# Fitting an antibody to a BolA surface

How do you grip a surface where charged side chains sit right beside greasy ones? Burying a hydrophobic patch pays, but burying a charge costs energy unless you supply a partner. That was the problem posed by a largely helical site on our target, a BolA family transcriptional regulator from Pleurocapsales.

The target sequence: MISPEQVQTMIQERLSNAEVKVVGDGQHFEAIIISPDFVGKTRVKQHQIVYGALQSELASETIHALSLKTYTPEAWQANGQTV

The starting antibody Fv: VH: EVQLVESGGGLVQPGGSLRLSCAASGFTLSDYVMNWVRQAPGKGLEWVGEIISYKGFSTTHYAESVKGRFTISRDDSKNSLYLQMNSLKTEDTAVYYCARQRDGDDESGDDDPKSFPWGQGTTVTVSS VL: DIVMTQTPLSLSVTPGQPASISCKSSQSLQDSDGGASLNWVLQKPGQSPQRLIYEMSKRDSGVPDRFSGSGSGTDFTLKISRVEAEDVGVYYCMQSADGITFGQGTKLEIK

Every structure and binding outcome here was computed, and none was measured. I'll mark antibody residues HC or LC, for heavy or light chain, and unmarked residues are the target's. Numbering is sequential along each chain. A script made each variant from the best design so far, which I'll call the working design.

## The HC CDR2 and LC loop contacts

When HC Ile52 to Thr, HC Tyr54 to Phe and LC Ser32 to Arg went into the starting binder, predicted affinity fell. HC Ile52 had rested on Val44, HC Tyr54 on Gln48 and Tyr51, and LC Ser32 had shared a backbone hydrogen bond with Gly40. The variant couldn't be placed reliably, so I can't say which contact suffered.

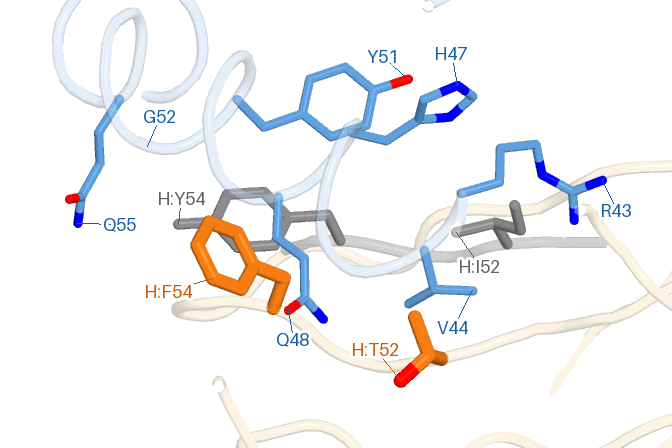
HC Tyr54 to Phe and HC Ile52 to Thr near Val44, Gln48 and Tyr51, with old side chains gray, new ones orange and target residues blue. In every panel, a dashed line is a polar contact in that particular model; the text goes by what most predictions agree on, which may be fewer bonds.

My read on HC Asp105 to Ile, LC Ser32 to Tyr and LC Asp98 to Ser was a probable loss in modelled affinity. HC Asp105 had only grazed Lys45 and Gln48, but LC Asp98 had formed a salt bridge with Arg43. Serine cannot supply that charge, though without a trustworthy structure this explanation remained a guess.

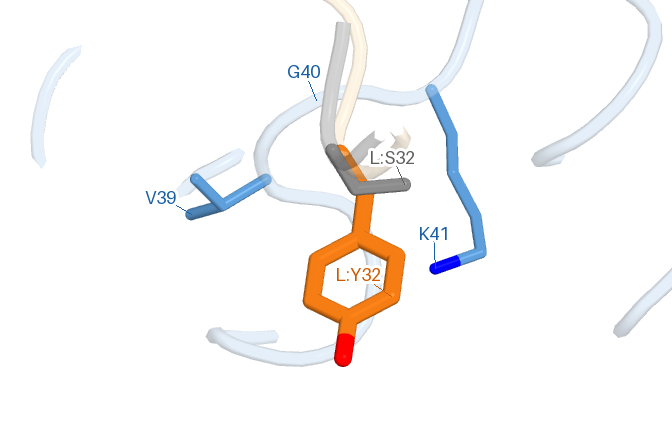
LC Ser32 to Tyr near Val39, Gly40 and Lys41, overlaid on the earlier pose.

HC Phe57 to Gln and LC Gly35 to Lys, placed in the working design, shifted predicted binding unfavorably. HC Phe57 had leaned on Leu58, while LC Gly35 had no lasting contact. No clear binding mode emerged to explain the loss.

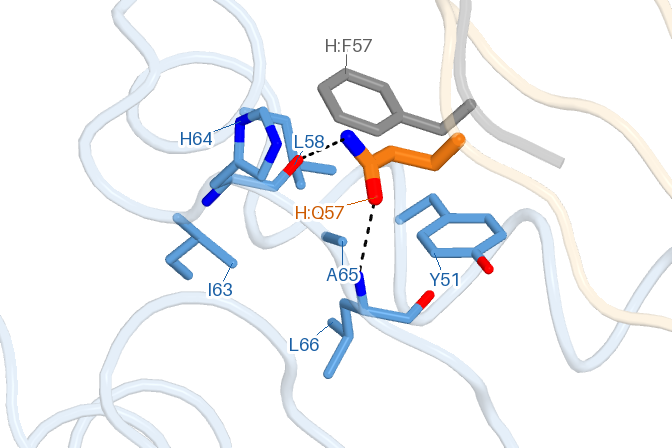
HC Phe57 to Gln beside Tyr51, Leu58, His64 and Leu66.

With HC Tyr54 to Asp and LC Asp31 to His in the binder, computed affinity dropped. LC Asp31 had merely brushed Gly40. The new geometry was uncertain, but I suspected that a short acid was a poor substitute for a ring against Tyr51. The starting antibody remained the working design.

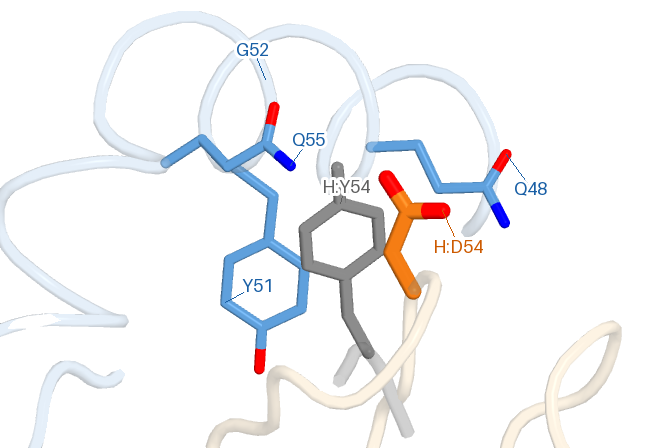
HC Tyr54 to Asp near Gln48, Tyr51 and Gln55.

I read HC Phe57 to Gln, HC Gly104 to Asp, LC Ser96 to Thr and LC Asp98 to Phe as a large gain in predicted affinity. HC Gln57 kept the Leu58 contact, added Tyr51 and Ala65, and hydrogen-bonded to the backbone of His64 and Leu66. An amide can both donate and accept such bonds, which phenylalanine's ring cannot. LC Phe98 gave up the salt bridge but lay against Thr42 and Arg43, plausibly because arginine pairs well with aromatic rings.

HC Asp104 and LC Thr96 made no steady contact. Elsewhere, HC Thr59 met His47, and Lys45 switched its salt bridge from HC Glu107 to LC Asp31. The same glutamine had already appeared in a losing variant, so I couldn't credit it alone. All four edits were carried forward.

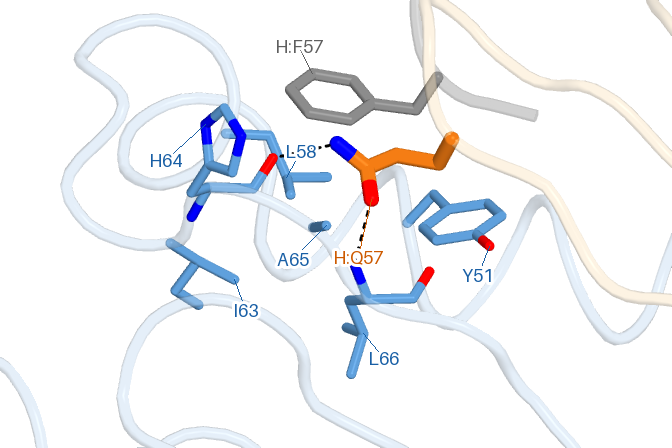
HC Phe57 to Gln among Tyr51, Leu58, His64, Ala65 and Leu66.

## HC CDR3 and the rim of the site

In this working design, HC Asp104 to Leu, LC Gln30 to Asn, LC Ser32 to Gln and LC Phe98 to Asp shifted modelled binding sharply downward. The first two positions had contributed little contact, but LC Ser32 had bonded to Gly40 and Lys41, and LC Phe98 had covered Thr42 and Arg43. Disturbing those two may have mattered, although no dependable complex emerged.

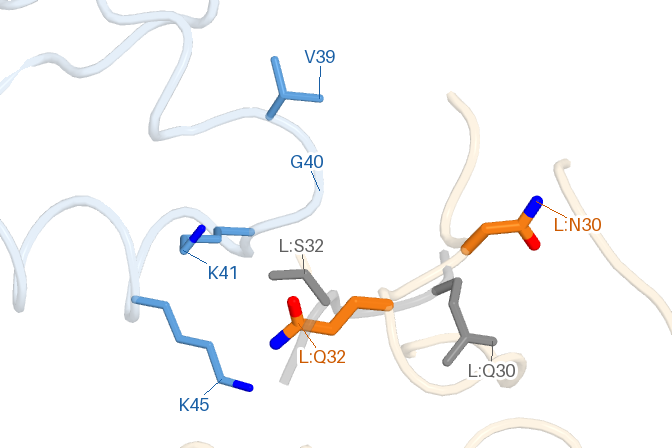
LC Ser32 to Gln and LC Gln30 to Asn near Gly40, Lys41 and Lys45.

When HC Val33 to Ile and HC Asp105 to Tyr went in, predicted affinity fell steeply. The original residues had only skimmed Val44 and Gln48, respectively, and the variant found no convincing placement. Such light contacts didn't explain so large a loss.

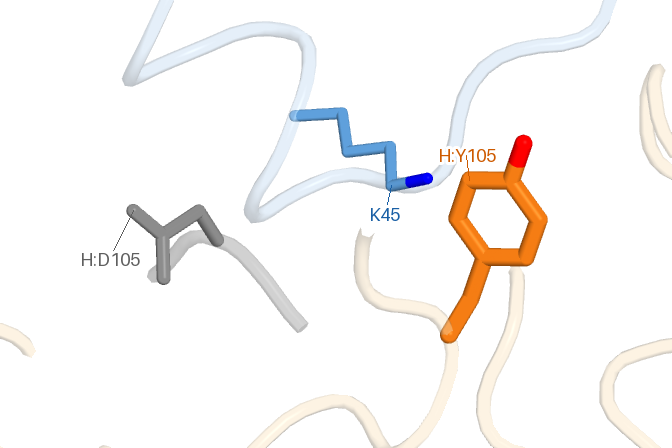
HC Asp105 to Tyr beside Lys45, overlaid on the earlier pose.

My read on HC Gly56 to Lys and HC Asp103 to Met was a probable gain in computed affinity. Where glycine had made no steady contact, HC Lys56 formed a salt bridge with Glu61, in a target loop. HC Met103 touched Val44 and Gln48 as lightly as the aspartate had. The new charge pair seemed the likelier cause, though it wasn't tested alone. Both edits were kept.

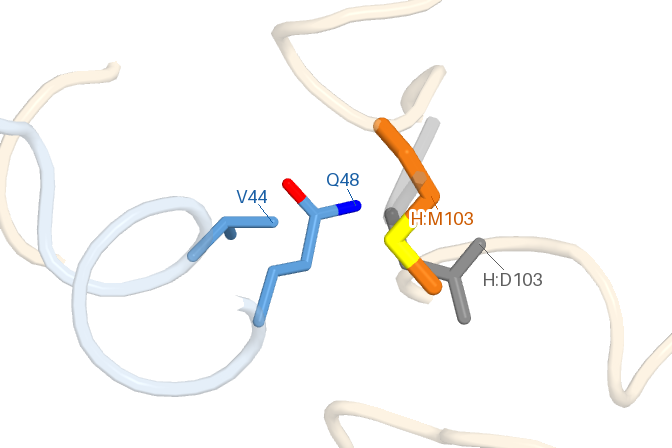
HC Asp103 to Met near Val44 and Gln48.

HC Ile52 to Arg, HC Tyr54 to Leu and HC Asp104 to Asn, added to that design, made predicted binding far worse. HC Ile52 had sat against Arg43 and Val44, and HC Tyr54 against Tyr51 and Leu58, while HC Asp104 by now bonded to Thr42 and touched Lys45. The new arrangement was unresolved, but another positive charge beside Arg43 could have been repelled.

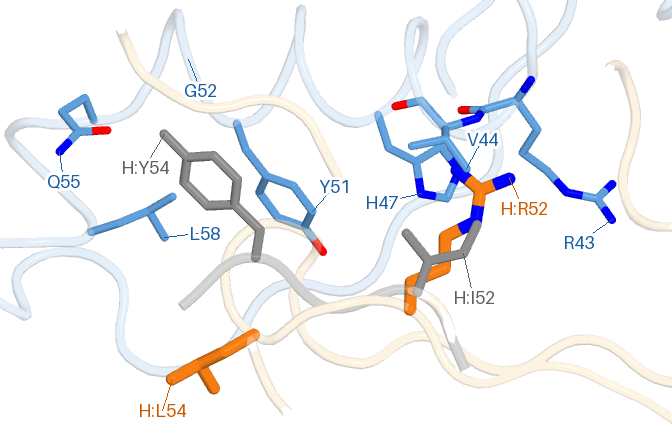
HC Ile52 to Arg and HC Tyr54 to Leu near Arg43, Val44, Tyr51 and Leu58, overlaid on the earlier pose.

Once HC Lys56 to Tyr and LC Ala36 to Thr were in the binder, expected affinity plunged. LC Ala36 had no regular partner, whereas HC Lys56 had paired with Glu61. I had no reliable structure, but the loss fitted the idea that this charge pair mattered.

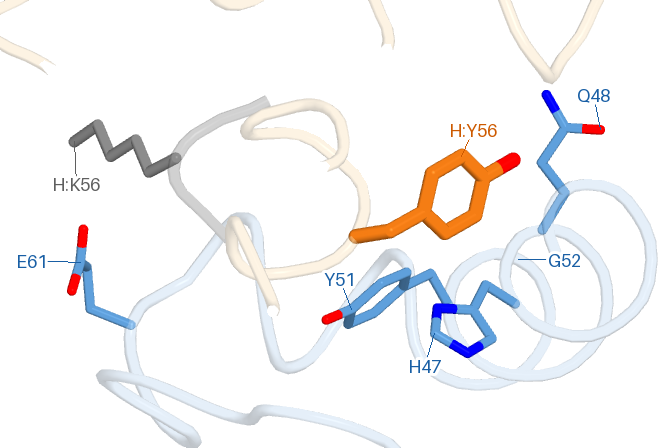
HC Lys56 to Tyr with Tyr51 and Glu61, overlaid on the earlier pose.

## Around Gly40 and Lys45

I read HC Ser58 to Leu, LC Asp31 to Glu, LC Ser32 to Tyr and LC Phe98 to Asn as a loss in predicted affinity. HC position 58 stayed marginal. LC Glu31 kept the charge yet lost the salt bridge to Lys45, suggesting that reach mattered too, and LC Asp33 lost its own bridge to that lysine. LC Tyr32 retained the backbone pairing with Gly40 but dropped the other hydrogen bonds. LC Asn98 traded packing for a hydrogen bond to Arg43, and HC Ile52 came away from Arg43 and Val44.

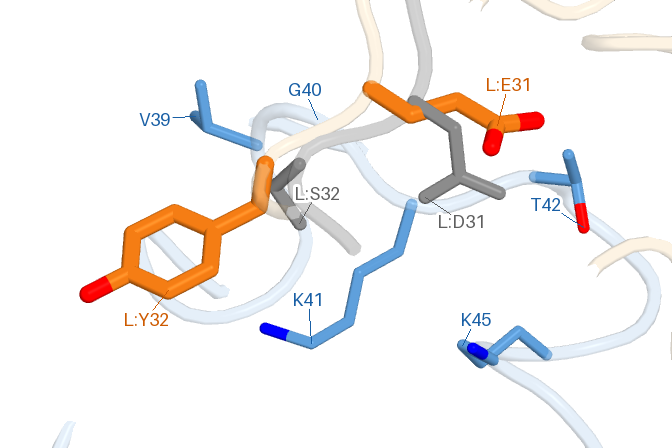
LC Ser32 to Tyr and LC Asp31 to Glu near Gly40, Lys41, Thr42 and Lys45.

HC Gln101 to Ile, HC Met103 to Trp, HC Asp104 to Tyr and LC Asp33 to Trp, placed in the working design, shifted computed binding very unfavorably. The first two positions had just grazed Val44, but both aspartates had engaged Lys45. Replacing acids with bulky rings beside a lysine may have been costly, though the complex was too uncertain to tell.

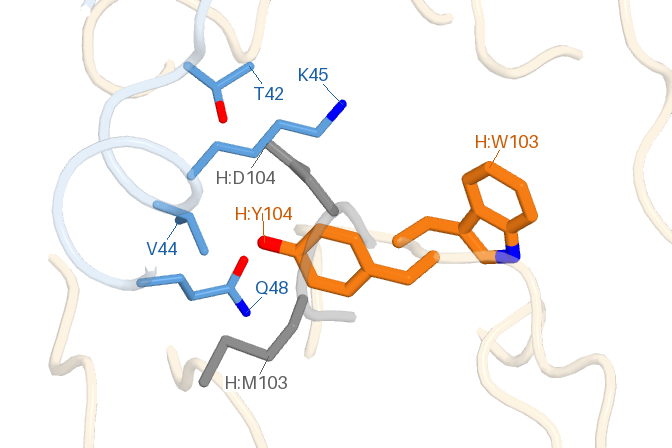
HC Asp104 to Tyr and HC Met103 to Trp near Thr42, Val44 and Lys45, overlaid on the earlier pose.

When HC Met103 to Lys, HC Asp105 to Tyr and LC Gly99 to Tyr went in, modelled affinity fell a long way. HC Asp105 had been hydrogen-bonded to Gln48, while the other two made only glancing contact. No firm placement emerged, but a less negative HC CDR3 might have been a poorer match for Lys45.

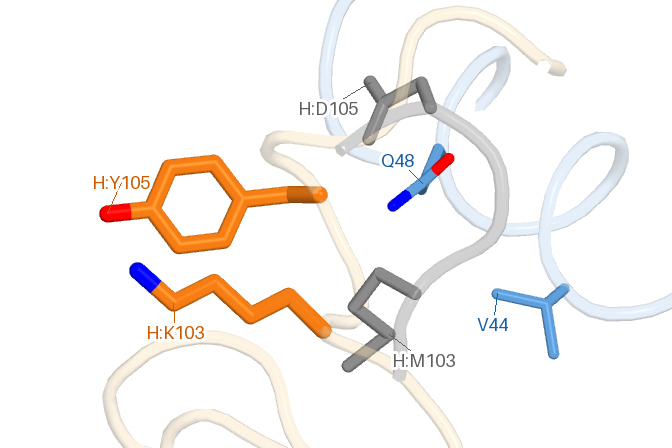
HC Asp105 to Tyr and HC Met103 to Lys near Val44 and Gln48, overlaid on the earlier pose.

## The helical face from Val44 to Leu58

My read on HC Val33 to Gln, HC Tyr54 to Asn, HC Asp104 to Lys and LC Ser32 to Asn was a large predicted loss. HC Gln33 loosened the contact with Val44, and HC Asn54 kept Tyr51 but no longer reached Leu58. HC Lys104 lost Thr42 and Lys45, perhaps through charge repulsion. LC Asn32 still held Gly40 but bonded to Val39's backbone instead of Lys41. Extra packing elsewhere on Thr42 and Arg43 apparently didn't compensate.

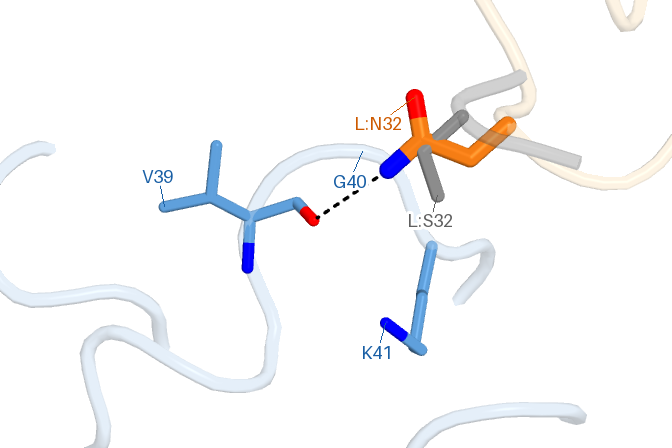
LC Ser32 to Asn beside Val39, Gly40 and Lys41.

HC Thr59 to Val and LC Phe98 to Lys, placed in the working design, weakened predicted binding greatly. HC Thr59 had touched His47 and hydrogen-bonded to Tyr51 and the backbone of Leu68. Valine has a similar shape but no hydroxyl, while the lysine put a positive charge where a ring had met Arg43. Either could have hurt, and no credible structure separated them.

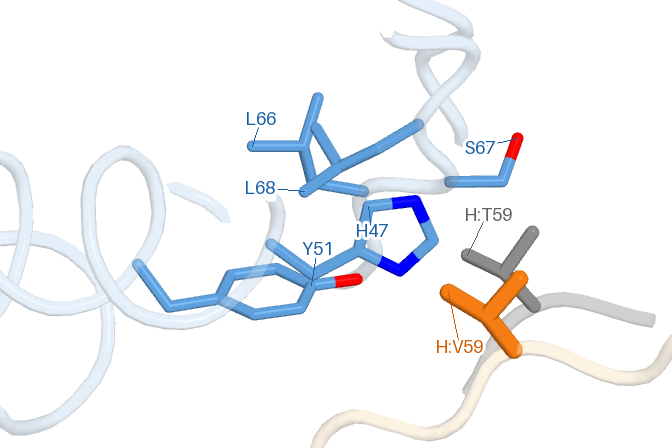
HC Thr59 to Val near His47, Tyr51, Ser67 and Leu68.

When HC Tyr54 to Trp, HC Pro113 to Glu and LC Gly35 to Lys went into the binder, predicted affinity rose. HC Trp54 kept Tyr51 and Leu58 and added Gln55, so its broader ring plausibly covered the helix better. The other two positions had no steady contact before or after. Meanwhile, HC Thr59 gained packing against Leu68, HC Asp105 formed a salt bridge with Lys45, and HC Val33 lost its hold on Val44. All three edits were kept, with their separate effects unknown.

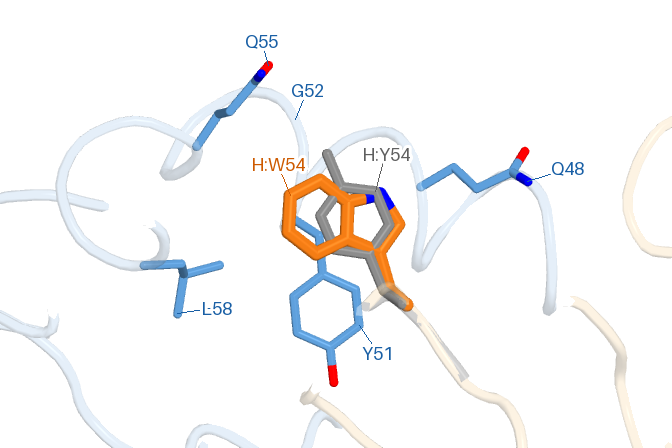
HC Tyr54 to Trp beside Tyr51, Gln55 and Leu58.

## The whole interface

That variant was the best overall, with predicted binding far better than at the start.

Its sequence: VH: EVQLVESGGGLVQPGGSLRLSCAASGFTLSDYVMNWVRQAPGKGLEWVGEIISWKKQSTTHYAESVKGRFTISRDDSKNSLYLQMNSLKTEDTAVYYCARQRMDDDESGDDDEKSFPWGQGTTVTVSS VL: DIVMTQTPLSLSVTPGQPASISCKSSQSLQDSDGKASLNWVLQKPGQSPQRLIYEMSKRDSGVPDRFSGSGSGTDFTLKISRVEAEDVGVYYCMQTAFGITFGQGTKLEIK

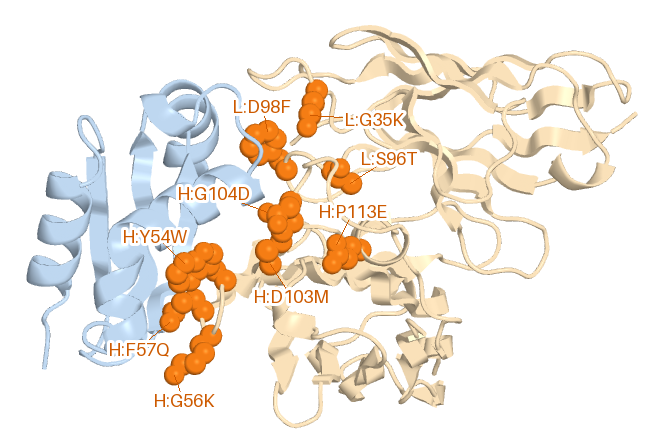
The final complex, with the target pale blue, the binder pale orange and side chains changed from the start as orange spheres.

So what did this target want? Edits always came in groups, so these preferences are inferences. In HC CDR2, the predictions favored a broad aromatic at HC 54 against Tyr51, Gln55 and Leu58, and a positive charge at HC 56 for Glu61. They also favored an amide at HC 57 and a hydroxyl at HC 59, positions that bonded to the target backbone between His64 and Leu68.

Around Arg43, they favored an acid at HC 50, a hydrophobic side chain at HC 52 and a ring at LC 98, alongside a backbone bond from LC Ala97. HC Met103 covered Val44, aspartates at HC 105 and LC 31 paired with Lys45, and a small serine at LC 32 fitted against Gly40.

The predictions argued against shrinking the ring at HC 54, enlarging LC Ser32, removing acids near Lys45, and placing positive charge against Arg43.